# Nanobody variants against a Leuconostoc helix-turn-helix protein

This site on a Leuconostoc helix-turn-helix domain-containing protein posed a mixed chemical problem. A binder had to cover tyrosines and leucines on the helices while satisfying nearby charges and exposed backbone groups. All structures and binding effects described here were computed, and none was measured.

Target sequence: MNRLKELRLERGLTLKYMQLGTGINFTTLSKYENNIQQPKLETWELLADYFDVDPEYLVGWSDVKRKELISGTAKNVQQKSD

Starting nanobody: EVQLVESGGGVVQPGGSLRLSCAASGSVSGLRAAYWYRQAAGIERELIATINIRNTGNYVDSVKGRFTISRDNSENTMYLQMNSLRAEDTGLYYCAADRITRYSSAMYWGQGTLVTVSS

Predicted starting complex, target first:
Amino acid sequence: MNRLKELRLERGLTLKYMQLGTGINFTTLSKYENNIQQPKLETWELLADYFDVDPEYLVGWSDVKRKELISGTAKNVQQKSD
Amino acid sequence: EVQLVESGGGVVQPGGSLRLSCAASGSVSGLRAAYWYRQAAGIERELIATINIRNTGNYVDSVKGRFTISRDNSENTMYLQMNSLRAEDTGLYYCAADRITRYSSAMYWGQGTLVTVSS
């Protein structure tokens, strides 16, 4: 079960709005998020980039939205989001 | 926080051309799609052009073939090239952009730039 619907709803986006941002037809996006049709790898990567998550999170293989280089420097950049 | 500033509006004769610019500044990481809207007096603001994350433009029928949305290599400025302008194109033109992160989304708006098409 992929996380497309979860991510879309968390951001308050409609499928038609996602069509504007991604260029993917909203009916195709609906098929993707409901597991009726599977996107190709390139499309998974585009959708992952759109949501700012790693592809493996999007496809449901990981519970970590985006892996970071775990070091003091990389963590400091993340924590200074303000 | 993202600030969007439009420029390039003005007065032009029918059949003329204008190029609008939209410069983004601030927390520009996470900007995804961008949009041009326009608002004529007494009418709701309408979406007229979009540019998606693949830099492909899409247009409403009334501007197709006359307007072109683009972004340049600077990644922080988008444009609307308006050709063959008509009186009905008169209005305030707003740019807008989505900022989408792993936690949230927000839409940002510019203040508008006025385009007047009159003889």
């Amino acid at each position: 079960m992929n996380r497309l619907k979860e991510l879309r709803l968390e951001r308050g986006l409609t499928l038609k709005y996602m069509q504007l941002g991604t260029g993917i037809n909203f009916t195709t996006l609906s098929k993707y998020e409901n597991n009726i049709q599977q996107p190709k790898l390139e499309t998974w990567e585009l959708l992952a980039d759109y949501f700012d998550v790693d592809p493996e999170y999007l496809v449901g293989w990981s519970d970590v939205k985006r892996k970071e280089l775990i070091s003091g420097t990389a963590k400091n950049v993340q924590q200074k989001s303000d | 926080e993202v600030q969007l500033v439009e420029s390039g509006g003005g007065v032009v004769q029918p059949g003329g051309s204008l190029r609008l610019s939209c410069a983004a500044s601030g927390s520009v990481s996470g900007l995804r799609a961008a949009y041009w809207y326009r608002q004529a007096a007494g009418i709701e603001r309408e979406l007229i052009a979009t540019i998606n994350i693949r830099n492909t433009g899409n247009y409403v029928d009334s501007v197709k073939g006359r307007f072109t949305i683009s972004r340049d290599n600077s990644e922080n400025t988008m444009y609307l090239q308006m050709n063959s302008l008509r009186a009905e194109d008169t209005g305030l033109y707003y740019c807008a952009a989505d900022r989408i992160t792993r936690y949230s989304s927000a839409m940002y708006w510019g203040q508008g730039t006025l385009v007047t098409v009159s003889s």

Numbering runs sequentially along each chain, without an antibody scheme, and residues are the binder's unless marked as the target's. Each variant was built on and compared with the baseline, the best design so far. Mutations carried forward only when their variant became the baseline.

1. I53V+D98Y+I100L was predicted to bind more weakly. In the baseline, I53 in CDR2 lay against target L46 and Y50. In CDR3, I100 also met target Y50, and D98 hydrogen-bonded to target Y17. The variant could not be placed reliably, but reshaping both isoleucines and removing the carboxylate may have spoiled the fit around these tyrosines.

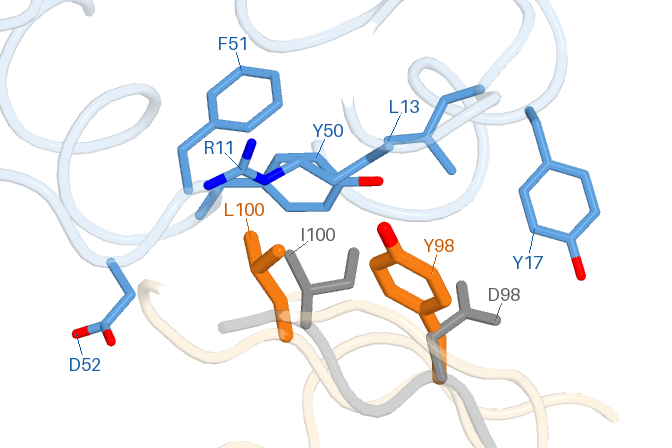
I100L and D98Y near target Y17, Y50 and F51, with old side chains gray, new ones orange and target residues blue. Dashes in these pictures mark polar contacts in a single prediction; a bond that most other predictions lack is treated as absent in the text.

2. R32I+T101D was expected to reduce affinity sharply. R32 in CDR1 had hydrogen-bonded to the backbone of target D49 and Y50, which an isoleucine side chain cannot do. T101 in CDR3 had bonded to target R11 through its own backbone. With no dependable model of the variant, neither mutation could be singled out.

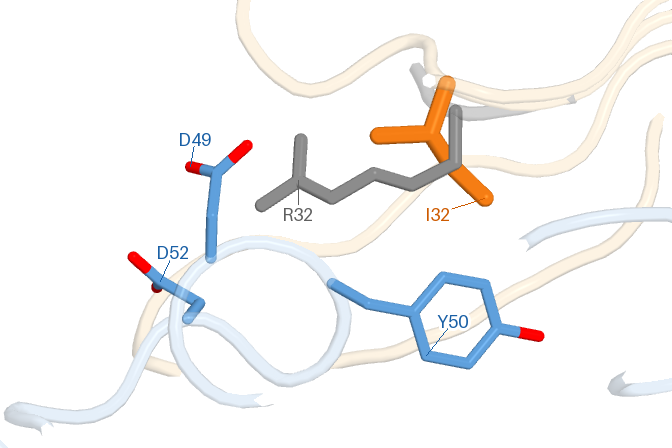
R32I beside target D49, Y50 and D52.

3. A33F+N52K+S105F was predicted to destabilize the complex. A33 in CDR1 and N52 in CDR2 had rested on target G21, while S105 in CDR3 bonded to the backbone of target R11. The new contacts were uncertain. Glycine lets a partner approach closely, so larger residues at 33 and 52 may have lacked room.

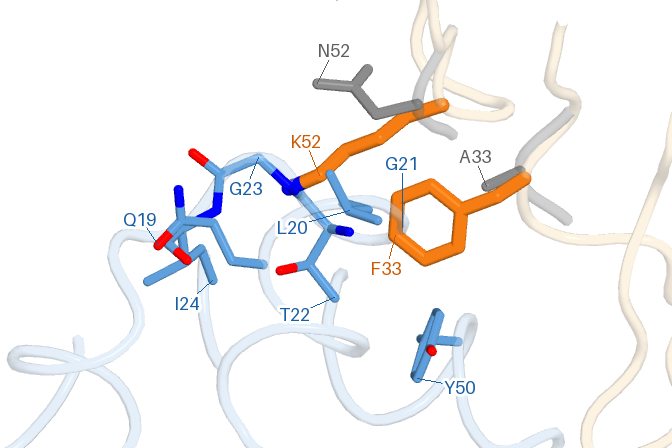
N52K and A33F near target L20, G21 and T22.

4. For D98F+T101K, the prediction was weaker binding. Phenylalanine could not supply the hydrogen bond from D98 to target Y17, and lysine put a positive charge on a residue that had contacted target R11. Either might have mattered, though the binding geometry was unresolved.

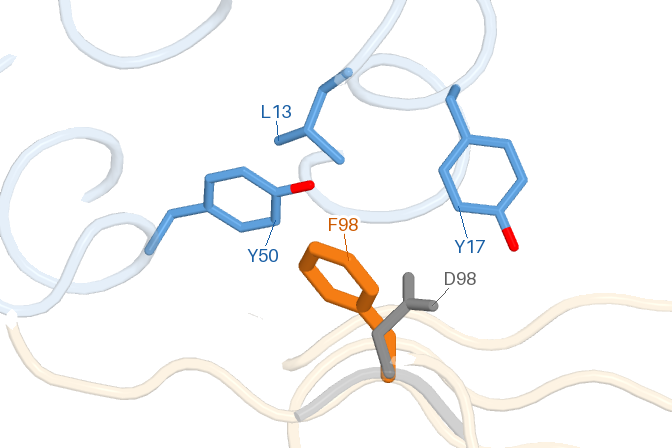
D98F with target L13, Y17 and Y50.

5. I100G+R102A was predicted to destabilize the complex severely. R102 in CDR3 had formed a salt bridge with target D52 and lain along target K65 and R66. No trustworthy arrangement emerged, but trimming both side chains presumably sacrificed these contacts and the packing of I100 against target Y50.

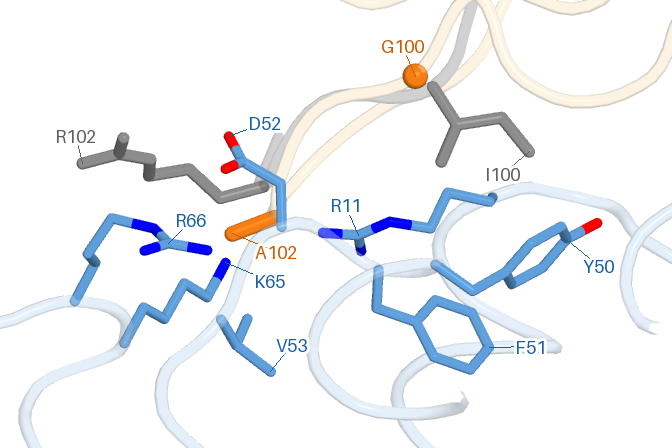
R102A and I100G among target Y50, D52, K65 and R66.

6. I53T+G57A was expected to reduce affinity. G57 in CDR2 had made no persistent target contact, and the variant's placement was uncertain. Threonine may have been too small and polar for the patch at target L46 and Y50, although alanine could also have altered the loop's shape.

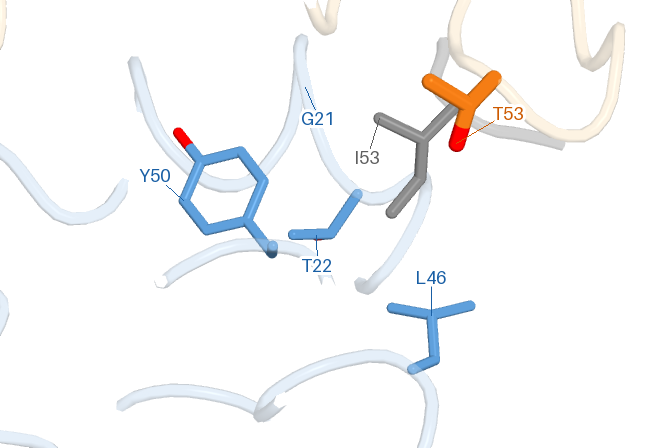
I53T near target G21, L46 and Y50.

7. With R32K+I53T, the nanobody was predicted to bind more weakly. Lysine preserved the positive charge that had sat near target D49, while threonine again reduced the hydrophobic surface at 53. The repeat cast suspicion on I53T, without isolating it or yielding a reliable structure.

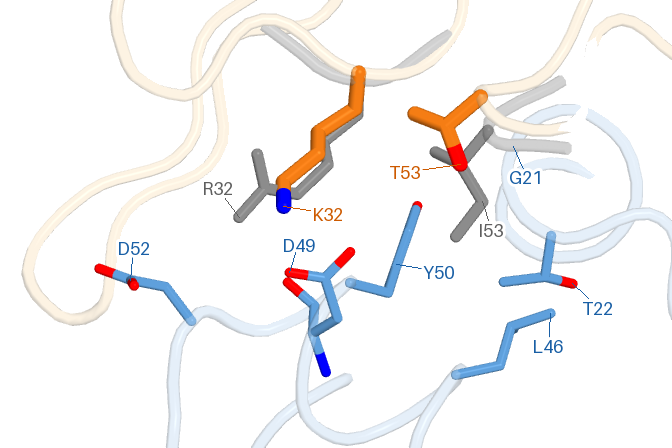
I53T and R32K beside target L46, D49 and Y50.

8. Y103T+S104E, both in CDR3, was predicted to destabilize the complex. Y103 had leaned on target K65, whereas S104 only grazed target R11. Losing the ring may have cost more than a glutamate could recover near these basic residues, but the new contacts could not be established.

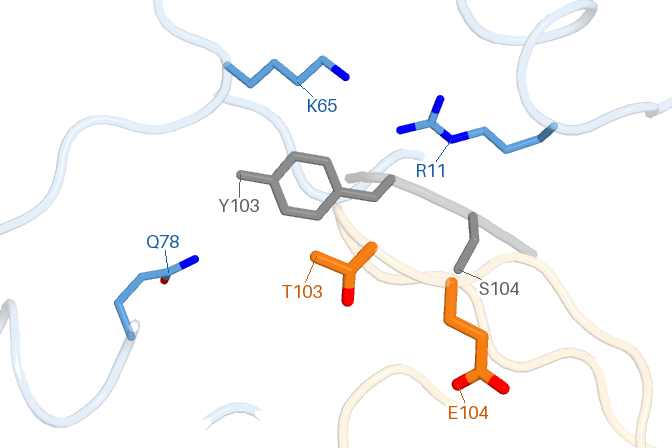
Y103T and S104E with target R11 and K65.

9. G30N+R102H was expected to enhance affinity and became the baseline. N30 in CDR1 hydrogen-bonded to target D52, where glycine had offered no lasting contact. H102 kept the backbone-mediated bonds to target R11, D52 and K65, and exchanged the salt bridge to target D52 for a hydrogen bond. It also removed a like-charge encounter with target R66. The added bond, the relieved repulsion or both could explain the gain.

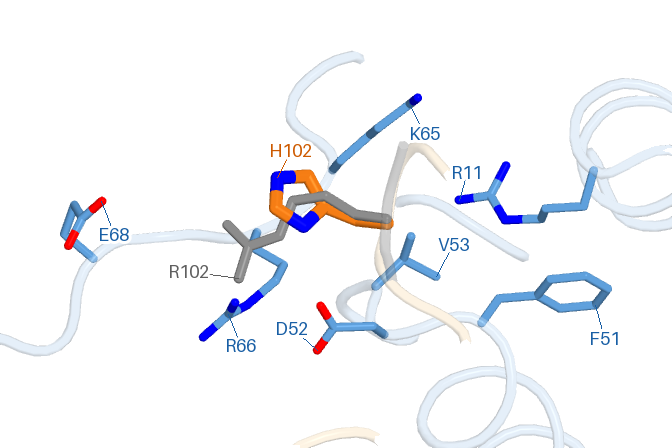
R102H among target R11, D52, K65 and R66.

10. R32H+D98I was predicted to bind far more weakly. Histidine lacks the reach with which R32 had bonded to the backbone of target D49 and Y50, and isoleucine offers no polar partner for target Y17. Disturbing both places at once was a plausible cause, though no convincing complex was obtained.

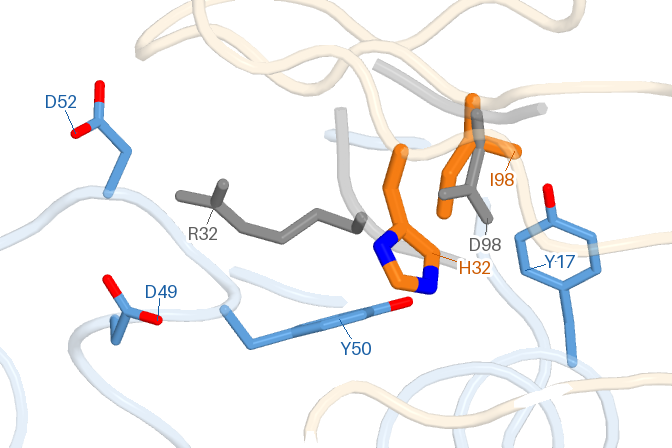
R32H and D98I near target Y17, D49 and Y50.

11. For A33L+N52Y, a large reduction in affinity was expected. A33 had only brushed target L20 and G21, and N52 sat against target G21 and T22. The variant's contacts were unclear, but as in variant 3, enlarging both residues may have crowded this stretch of helix.

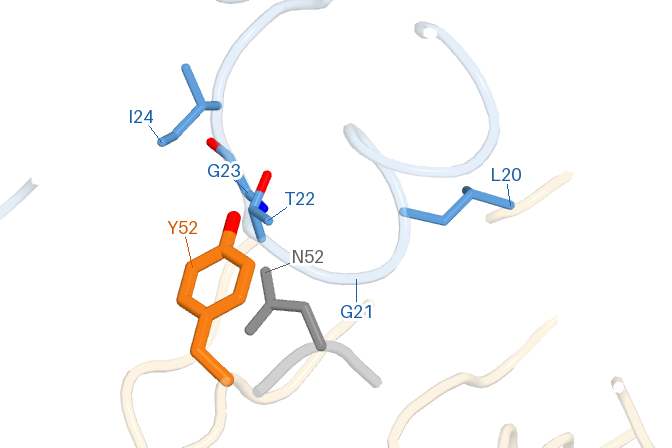
N52Y beside target L20, G21 and T22.

12. R32T+T50S+S105Y was predicted to stabilize the complex, and all three mutations carried forward. Y105 gave up serine's bond to the backbone of target R11, but spread its ring over target R11, L13 and Y17 and hydrogen-bonded to the last. T32 stayed against target Y50 without arginine's hydrogen bonds, and S50 in CDR2, like threonine, hardly reached target L20. Elsewhere, target D49 gained packing from I53 and a salt bridge from R54, and H102 added a bond between its backbone and that of target F51. The tyrosine's broader coverage was a likely contributor, though it was not tested alone.

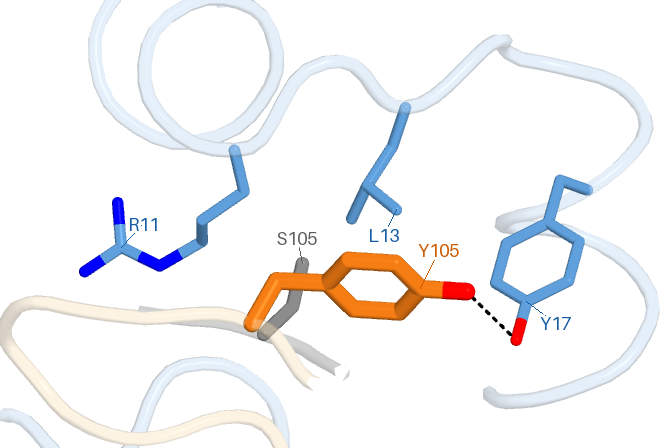
S105Y with target R11, L13 and Y17.

13. I53T+H102R+Y105S was expected to reduce affinity greatly. It removed the ring covering target R11, L13 and Y17, put a polar residue where I53 had met target L46 and Y50, and replaced the histidine bonded to target D52. Lost packing at 53 and 105 seemed a reasonable explanation, but the model was too uncertain to apportion the effect.

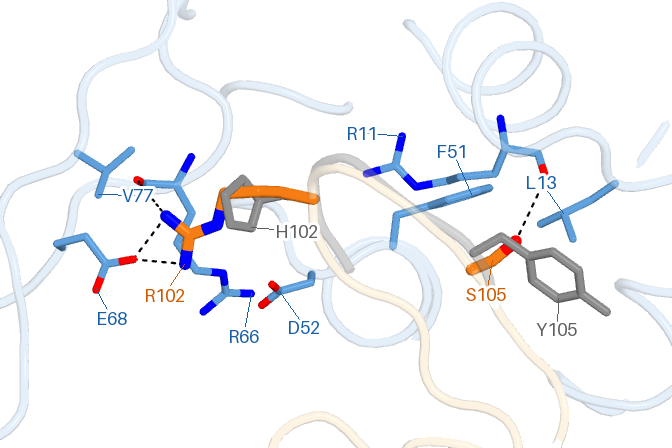
H102R and Y105S near target R11, L13, D52 and R66.

14. With I100R+S104A, the complex was predicted to be strongly destabilized. I100 had nestled against target Y50 and F51, while S104 remained at the fringe of target R11. Arginine's charge probably suited that aromatic patch poorly, although its position could not be determined.

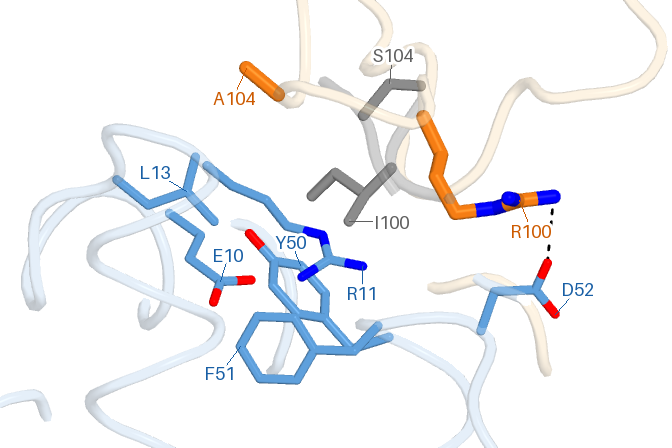
I100R and S104A among target R11, Y50 and F51.

15. T32Y+D98S+Y105R was predicted to bind much more weakly. D98 and Y105 had both hydrogen-bonded to target Y17, and T32 had touched target Y50. No clear binding mode emerged. Possible causes included disruption around target Y17, repulsion between R105 and target R11, and the bulk of a ring at 32.

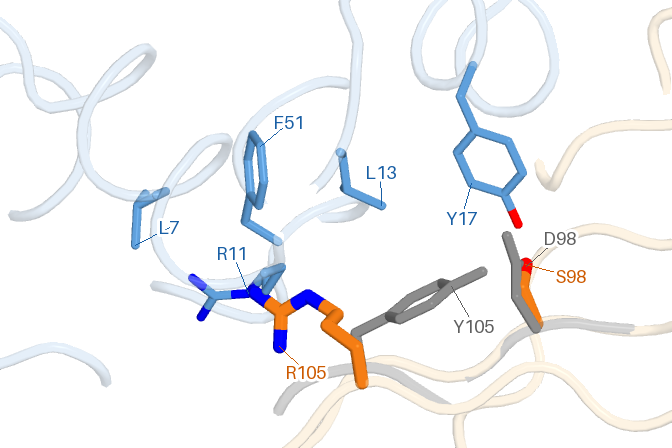
Y105R and D98S beside target R11, L13 and Y17.

16. N52K+S104N was expected to reduce affinity substantially. N52 had fitted against target G21 and T22, whereas S104 scarcely met target R11. The new geometry was in doubt, but every variant with a larger residue at 52 had lost ground, which suggested limited space there.

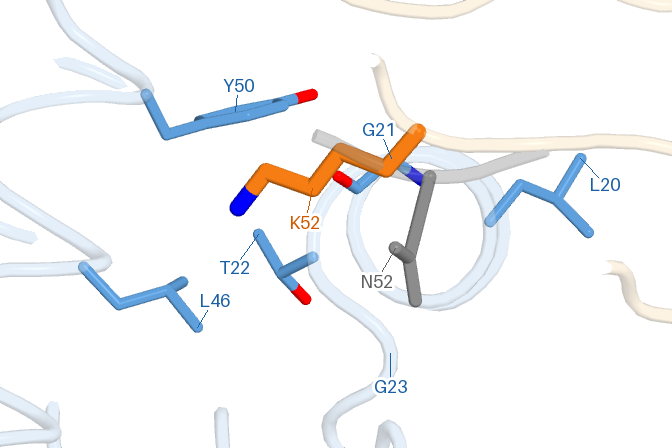
N52K near target G21, T22 and G23.

17. T32K+H102R was predicted to bind more tightly and became the baseline. K32 kept the contact with target Y50 and added a hydrogen bond to the backbone of target D49. R102 retained the backbone bonds and restored the salt bridge to target D52, despite lying near target R66. N30 now packed against target D52, while I53 and R54 lost their contacts with target D49. Both new residues had appeared in unfavorable variants alongside I53T, suggesting that accompanying mutations or a different baseline accounted for those losses.

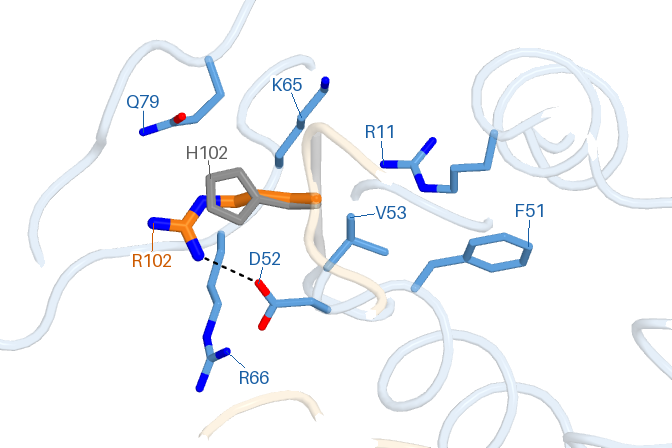
H102R with target R11, D52, K65 and R66.

Variant 17 was the best design overall, predicted to bind far more tightly than the start. It differed from the start by G30N+R32K+T50S+S105Y.

Final nanobody: EVQLVESGGGVVQPGGSLRLSCAASGSVSNLKAAYWYRQAAGIERELIASINIRNTGNYVDSVKGRFTISRDNSENTMYLQMNSLRAEDTGLYYCAADRITRYSYAMYWGQGTLVTVSS

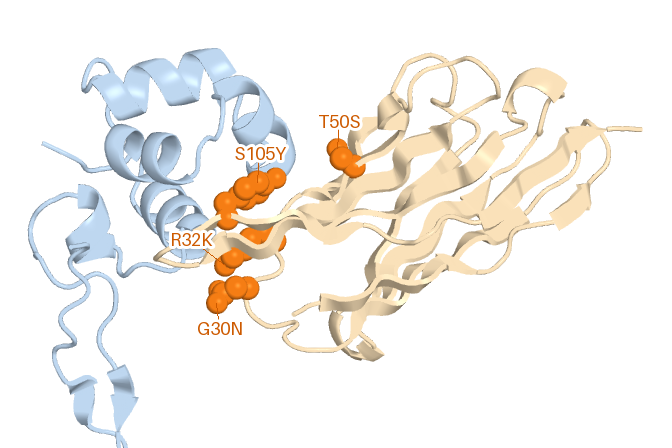
The whole final complex, with the target pale blue, the binder pale orange and side chains that differ from the start as orange spheres.

The predictions favored a binder that covered both target tyrosines and secured the adjacent loops with polar contacts, although no mutation was tested alone. Around target Y17, that meant aspartate at 98 and tyrosine at 105, supported by Y35. Around target Y50, it meant hydrophobic isoleucines at 53 and 100, with lysine at 32 reaching the backbone of target D49. Threonine was also accommodated at 32.

The backbone at 101 and 102 held target R11, while asparagine at 30 and either arginine or histidine at 102 engaged target D52. Near target G21, the predictions favored compact A33 and N52. They argued against enlarging that pair, placing polar or charged side chains at 53 or 100, replacing D98, or cutting back the large side chains at 102, 103 and 105.